The target is a PadR N-terminal domain-containing transcription regulator from the Terrabacteria group: MARTMSEPTYFILAALLDGPSHGYGVIKLAEQESGGRVRLAVGTLYGALDRLAGAGLVELDREETVQGRPRRYYRITPAGREAVTAEAERMRQAARAVTRRISPRTAQA

The starting binder is a nanobody: QLQLVESGGGLVQAGGSMRLSCAASRNVEYLFIGWHRQAPGKQRELVAKIYRKYIYYADSVKGRFTISRDNTKNTVYLQMNSLKVEDTAVYYCAALSLANLKLYWGQGTQVTVSS

The two are predicted to dock like this:
């Protein structure tokens, strides 16, 4: 069955679960937690964040100046948290369908 | 892929009501779907959006507009009450797919509020 959420979107939202983060922080955490599979260019990330914000899954938390440049922090909304949590549960159920079948039962039984 | 078709627009007097419909080619329960509008010479703006139990309204329409969803008909509605001349715009239905982060837009429906 096709996924309802892309892997990059999943890890972007997941990166915001512990609190607000800026773009570089999201890129770094997404790469780390995906085992290197999700490597986001800065422009791709901010395009994704704009789309997710338009949908109400993230929102601007604050903007500050770092070394003379604006830095935007995003936070996940309750709707975003629900979306990523639902996807995590879908993946857990899909994984159990496989691991249940390849986990040998005792042949002695 | 995802198709959205708006209907229900037209001419209405200020103070009146109108209901817009957005029919989707897929189940709407888990879509991030909403209404945007664009008045002549202005930027397109979000009016309302719905995802499962989460609903948002722009400040300019709170208390006057209601977004709702009928999952059996794959349709999202915008009930517009107490209409004002400044509500005149082309209203667009839009949905975000989380599978590819693409926005899908309907064709738009004209709403004209006359004084």
């Amino acid at each position: 069955m096709a996924r309802t959420m892309s892997e990059p979107t999943y890890f972007i939202l997941a990166a915001l679960l512990d609190g607000p983060s800026h773009g570089y922080g999201v890129i770094k955490l997404a790469e780390q937690e995906s085992g290197g599979r999700v490597r986001l260019a800065v422009g791709t990330l901010y395009g994704a964040l704009d789309r997710l914000a338009g949908a109400g899954l993230v929102e601007l938390d604050r903007e500050e100046t770092v070394q003379g440049r604006p830095r935007r922090y995003y936070r996940i909304t309750p709707a975003g948290r629900e979306a990523v949590t639902a996807e995590a549960e879908r993946m857990r159920q899909a994984a159990r369908a496989v691991t249940r079948r390849i986990s040998p039962r005792t042949a002695q039984a | 892929q995802l198709q959205l078709v708006e209907s229900g627009g037209g001419l209405v007097q200020a103070g009146g009501s109108m209901r817009l419909s957005c029919a989707a080619s897929r189940n709407v329960e888990y879509l991030f779907i909403g209404w945007h509008r664009q008045a002549p010479g202005k930027q397109r703006e979000l009016v309302a959006k719905i995802y499962r139990k989460y609903i948002y309204y722009a400040d300019s329409v709170k208390g006057r507009f209601t977004i709702s969803r009928d999952n059996t008909k794959n349709t999202v509605y915008l009930q517009m009450n107490s209409l004002k001349v400044e509500d005149t715009a082309v209203y667009y239905c839009a949905a975000l797919s989380l599978a590819n982060l693409k926005l899908y837009w309907g064709q738009g429906t004209q709403v004209t509020v006359s004084s």

The site combines a largely nonpolar target surface (A48, L52, A55, L57, A79, A83), the charged R51 and E82, and an N-terminal loop. Numbering is sequential along each chain, rather than by an antibody scheme. All structures and outcomes here come from computer prediction, and none is measured.

Trial 1 changes Y to R at position 51 and Y to M at position 54, in CDR2. Together these tyrosines cover target P78, A79, E82 and A83, and Y54 hydrogen-bonds to E82. The pair is predicted to destabilize the complex. No reliable pose emerges, but lost aromatic packing is a plausible cause.

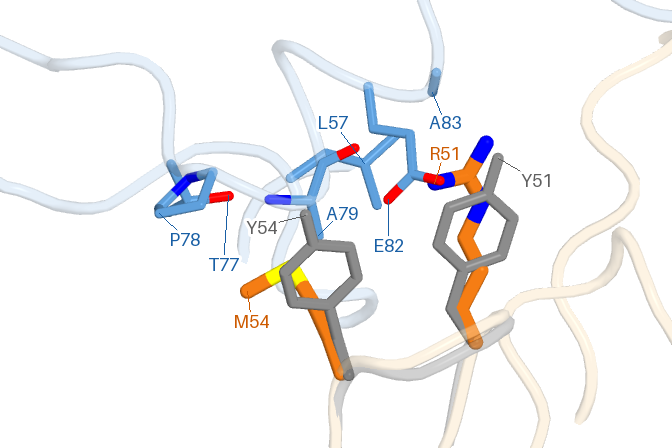
Y to R at position 51 and Y to M at position 54, overlaid on the earlier pose near target A79 and E82, with old side chains gray, new ones orange and target residues blue. Only one of the repeated predictions is pictured each time, with dashes for its possible hydrogen bonds; the text goes by what most predictions agree on, which may be fewer bonds.

Trial 2 changes F to V at position 32 in CDR1 and A to N at position 99 in CDR3. F32 rests on target A55 and L57, while A99 makes a backbone hydrogen bond with target T4. The mutations are predicted to stabilize the complex greatly, and this becomes the working design. Both new residues keep those contacts, binder Y30 reaches target T4, and binder K49 gains a bond to the target's A55 backbone. A smaller residue at 32 may allow closer seating, though neither mutation is tested alone.

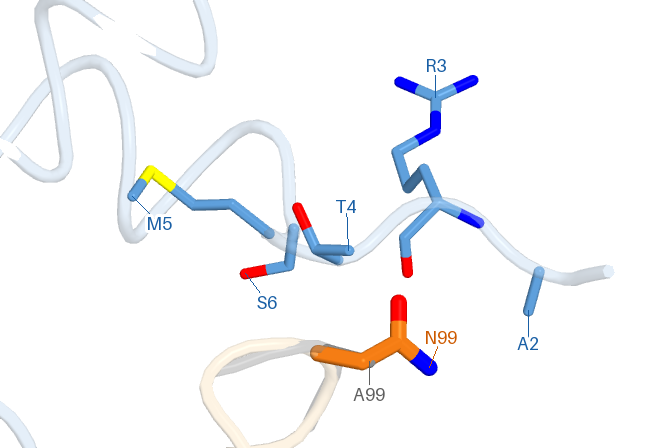
A to N at position 99, beside target residues A2 to S6.

Trial 3 changes L to T at position 98, where the CDR3 leucine lies against target M5 and L57 and pairs backbones with S6. Strong destabilization is predicted. The binder cannot be placed with confidence; threonine is probably too short and polar for these neighbors.

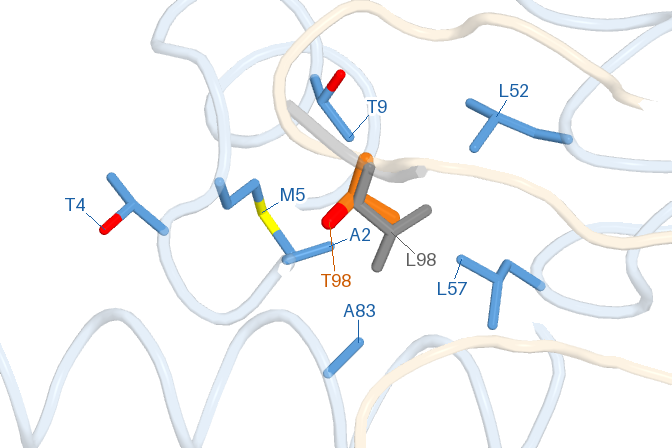
L to T at position 98, near target M5 and L57.

Trial 4 changes V to M at position 32, against target A55 and L57, and N to T at position 99, bonded to the target's T4 backbone. The modelled complex is much less stable. Its geometry is uncertain, although the longer methionine may crowd the interface.

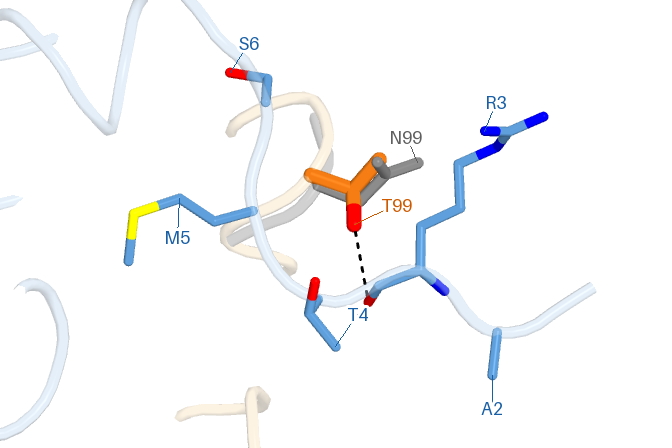
N to T at position 99, near target R3, T4 and M5.

Trial 5 changes L to D at position 101. This CDR3 leucine contacts target A48 and L52, and its backbone bonds to R51. The mutation is predicted to destabilize the complex severely, with no dependable pose. Burying a charge on a nonpolar patch is likely costly.

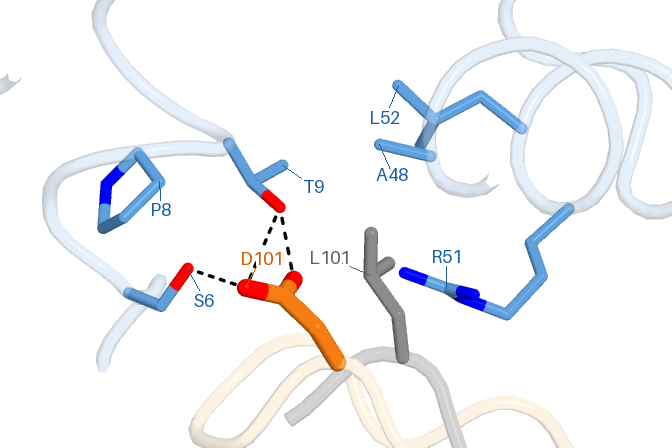
L to D at position 101, near target A48, R51 and L52.

Trial 6 changes N to E at position 99, the backbone partner of target T4. Predicted stability is essentially unchanged, so N99 stays. Glutamate loses the backbone bond but leans on target R3 and T4, which may compensate.

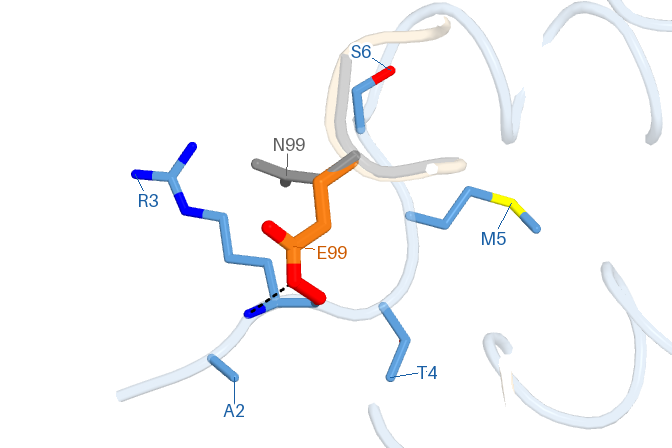
N to E at position 99, beside target R3 and T4.

Trial 7 changes R to W at position 52 in CDR2 and L to Y at position 103 in CDR3. R52 forms a salt bridge with target E82, and L103 grazes target R51. The prediction is a large loss of stability. Tryptophan still touches E82 but cannot pair charges, tyrosine bonds to the target backbone at G54 and A55, and binder L96 leaves target R51. Either bulky ring could be disturbing the fit.

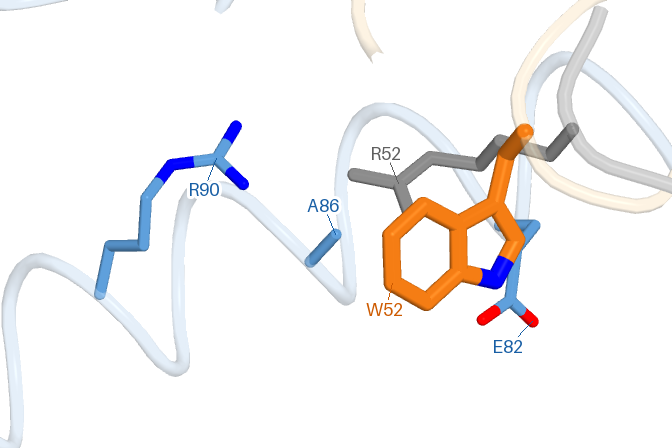
R to W at position 52, near target E82, A86 and R90.

Trial 8 changes L to N at position 101, over target A48 and L52. This is predicted to destabilize the complex sharply, leaving the pose unresolved. Since asparagine is neutral, lost hydrophobic packing could explain both this result and the aspartate's.

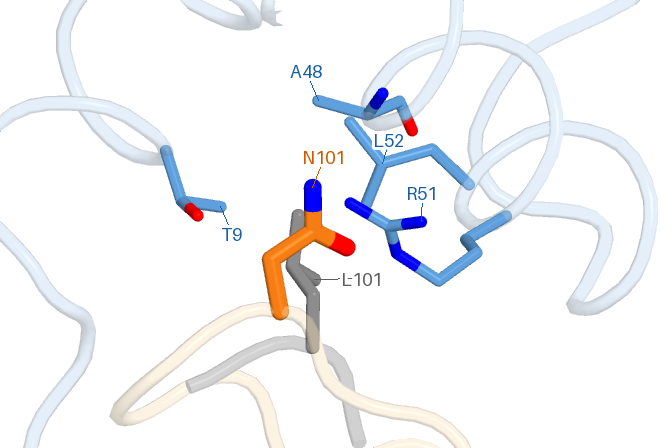
L to N at position 101, near target A48 and L52.

Trial 9 changes L to F at position 101, on that same patch, and L to N at position 103, at the edge of target R51. Computed stability falls steeply, and no trustworthy contacts emerge. Position 101 may need leucine's shape as well as its hydrophobicity, but the second mutation could also be responsible.

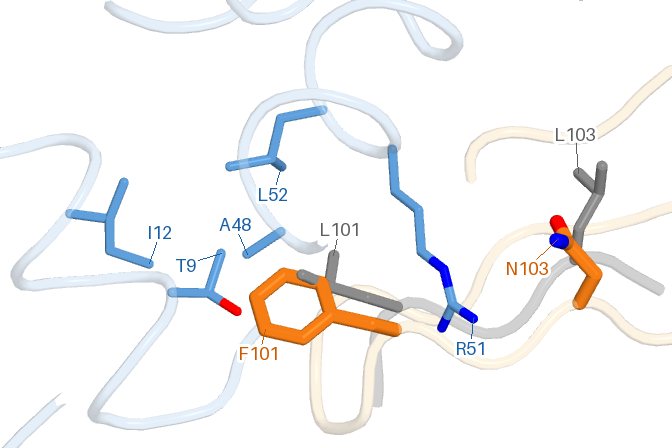
L to F at position 101 and L to N at position 103, near target A48, R51 and L52.

Trial 10 changes V to I at position 32, touching target A55 and L57, and N to T at position 99, bonded to target T4. The predicted effect is neutral, and neither is kept. Isoleucine retains only A55, which binder L96 loses, and threonine touches T4 without the backbone bond. Trial 4 differs only at position 32, which points to methionine as its problem.

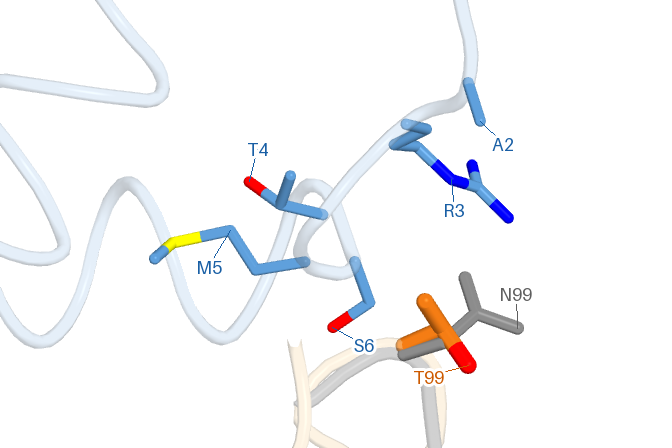
N to T at position 99, alongside target residues A2 to S6.

Trial 11 changes Y to T at position 30, a CDR1 contact with target T4, and R to L at position 52, the charge partner of target E82. Modelled stability hardly moves, and the working design stands. Both replacements touch the same partners, though binder L96 loses target A55. The salt bridge appears dispensable.

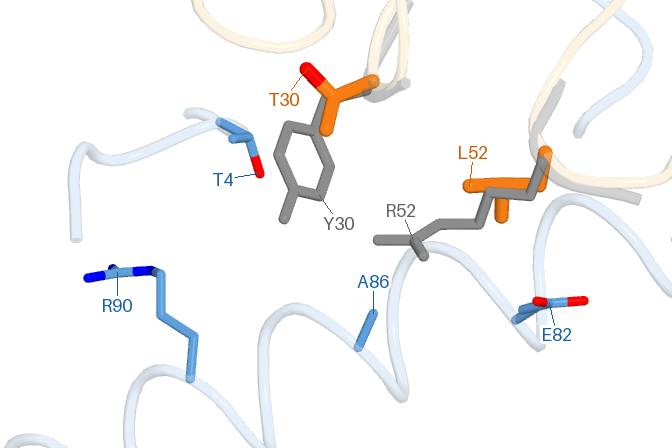
Y to T at position 30 and R to L at position 52, with target T4 and E82.

Trial 12 changes L to G at position 98, removing the side chain that meets target M5 and L57. The complex is predicted to be heavily destabilized and has no well-defined pose. As with threonine, missing nonpolar bulk is the likely cause.

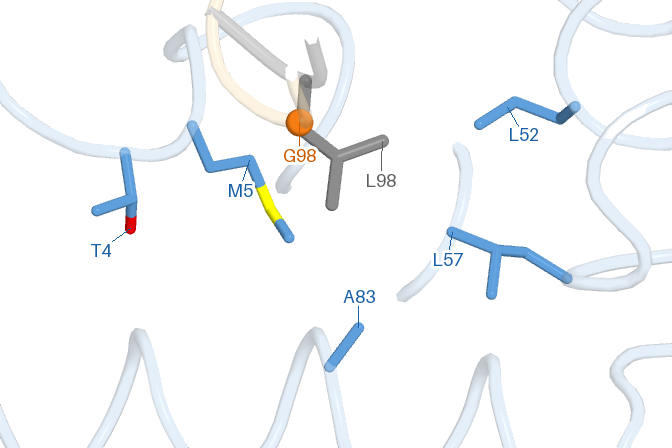
L to G at position 98, overlaid on the earlier pose near target M5 and L57.

Trial 13 changes V to Y at position 32, facing target A55 and L57. A large destabilization is predicted. Tyrosine keeps both contacts, but binder Y30 and L96 lose target T4 and R51 respectively, and binder K49 loses its bond to A55. The contacts gained in trial 2 thus disappear, suggesting that a ring here props the surfaces apart.

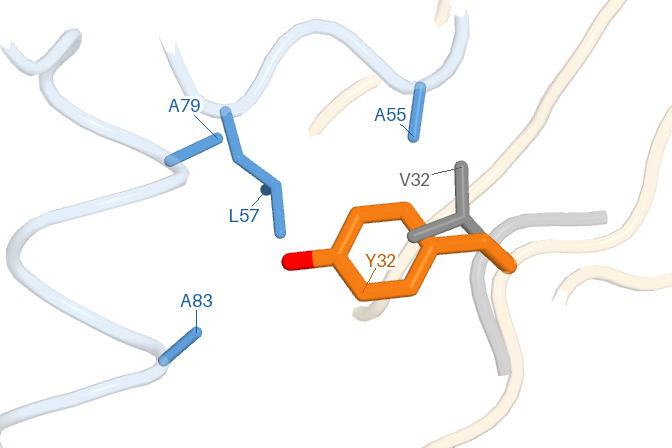
V to Y at position 32, near target A55 and L57.

Trial 14 changes Y to W at position 51, now on target L57 and A83, and L to E at position 103, which brushes target R51. Together they are predicted to destabilize the complex greatly. Tryptophan meets target A79, E82 and A83, while glutamate scarcely engages R51. Binder Y30 and L98 lose target T4 and M5, and binder K49 loses its bond to target A55, perhaps because the larger ring displaces the loops.

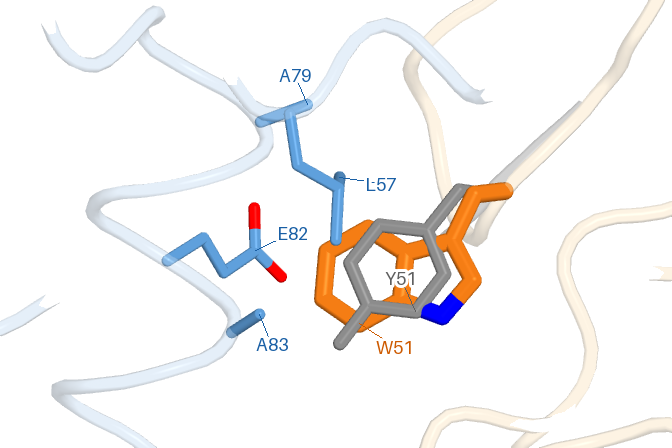
Y to W at position 51, near target A79, E82 and A83.

Trial 15 changes K to L at position 49 and Y to F at position 54, both in CDR2. K49 bonds to the target backbone at G54 and A55; Y54 covers target P78, A79 and E82 and bonds to E82. The pair is predicted to stabilize the complex greatly and joins the working design. The pose shifts, putting leucine on target A79 and phenylalanine on A79 and E82. Binder Y30 moves from target T4 to R3, and binder L31 and H36 reach target M1 and A55, while binder V32 and R52 release target A55 and E82. Nonpolar packing around A79 may outweigh the lost hydrogen bonds, though the two mutations' shares are unknown.

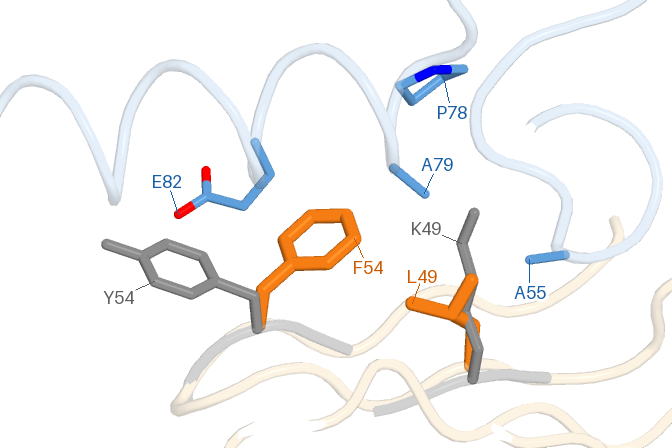
K to L at position 49 and Y to F at position 54, with the old binder overlaid on the new pose near target A55, A79 and E82.

Trial 16 changes N to P at position 100, a CDR3 residue with no persistent target contact. The mutation is predicted to stabilize the complex and is carried forward. Proline makes no steady contact either, but binder F54 gains target P78 and binder L96 gains target R51 and L57, while binder N99 gives up hydrogen bonds at target T4 and S6. Direct contact cannot explain the gain; proline may stiffen the loop in a useful shape.

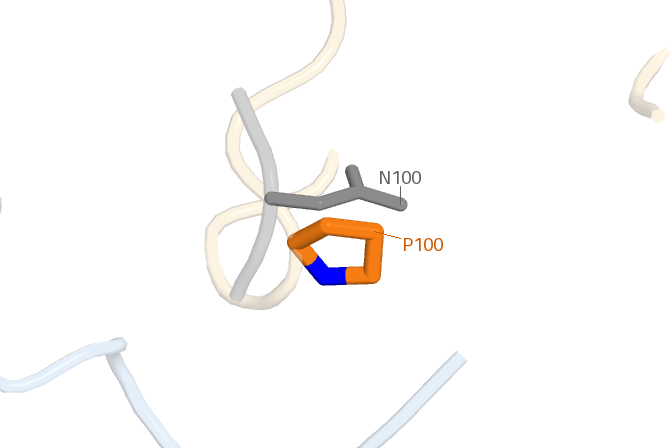
N to P at position 100, with no target residue near enough to draw.

Trial 17 changes F to N at position 54, over target P78, A79 and E82, and L to F at position 98, against target M5 and S6. Predicted stability drops sharply. Asparagine bonds to E82 and touches target A86, and phenylalanine spans target M5, T9 and L57. Despite further gains, including a salt bridge from binder R52 to target E87, binder V32, L49 and L96 all lose packing. The new contacts apparently cannot replace that fit.

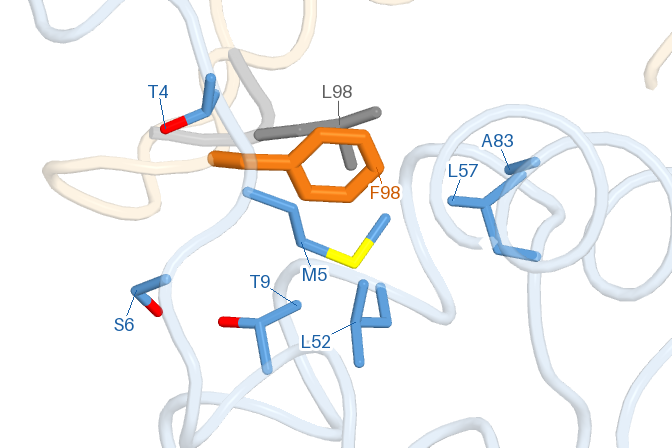
L to F at position 98, near target M5, T9 and L57.

Trial 18 changes L to F at position 49, on target A79, and N to H at position 99, which now touches target A2, M5 and S6 and bonds to A2 and T4. The pair is predicted to destabilize the complex strongly. Phenylalanine adds target L57 as binder V32 loses it, histidine loses T4 and M5, and binder F54 and L103 lose target P78 and R51. Crowding and a poorer hold on the target loop may both contribute.

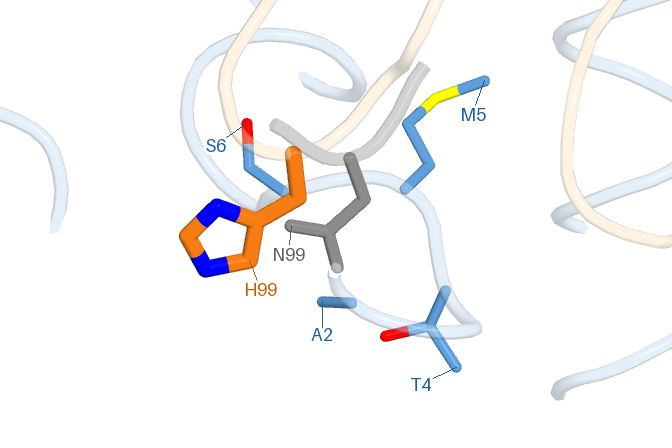
N to H at position 99, near target A2, T4, M5 and S6.

The best design overall comes from trial 16 and carries V32, L49, F54, N99 and P100. Its complex is predicted to be far more stable than the starting one, with a confidently modelled interface.

Its sequence is: QLQLVESGGGLVQAGGSMRLSCAASRNVEYLVIGWHRQAPGKQRELVALIYRKFIYYADSVKGRFTISRDNTKNTVYLQMNSLKVEDTAVYYCAALSLNPLKLYWGQGTQVTVSS

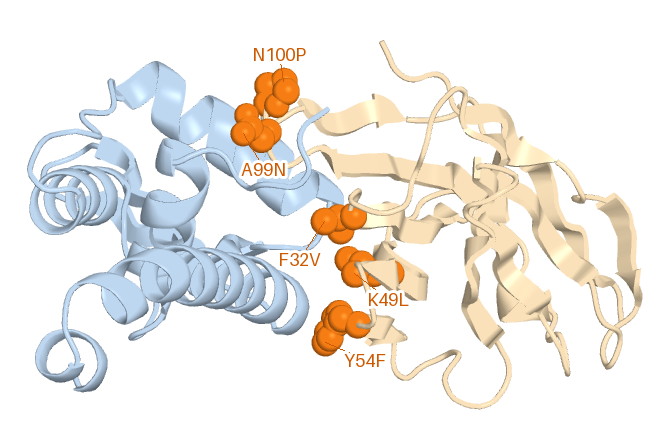
The whole final complex, with the target pale blue, the binder pale orange and side chains that differ from the start as orange spheres.

For this target, the predictions favor closely fitted nonpolar side chains. In CDR3, they favor leucine at 98, against target M5, and at 101, against target A48 and L52, with binder L96 and L103 packing around target R51 and A55. Asparagine at 99 supplies hydrogen bonds to the target's N-terminal loop, and proline at 100 probably supports the shape of CDR3. Position 32 suits a compact, branched residue. In CDR2, leucine at 49 and aromatic rings at 51 and 54 cover the target helix from P78 to A83, while a salt bridge from position 52 seems optional. The predictions disfavor small or polar replacements at 98, polar ones at 101, and long or aromatic ones at 32. Added ring bulk at 49, 51, 52, 98, 99, 101 or 103 also deserves caution, although that evidence comes only from paired mutations.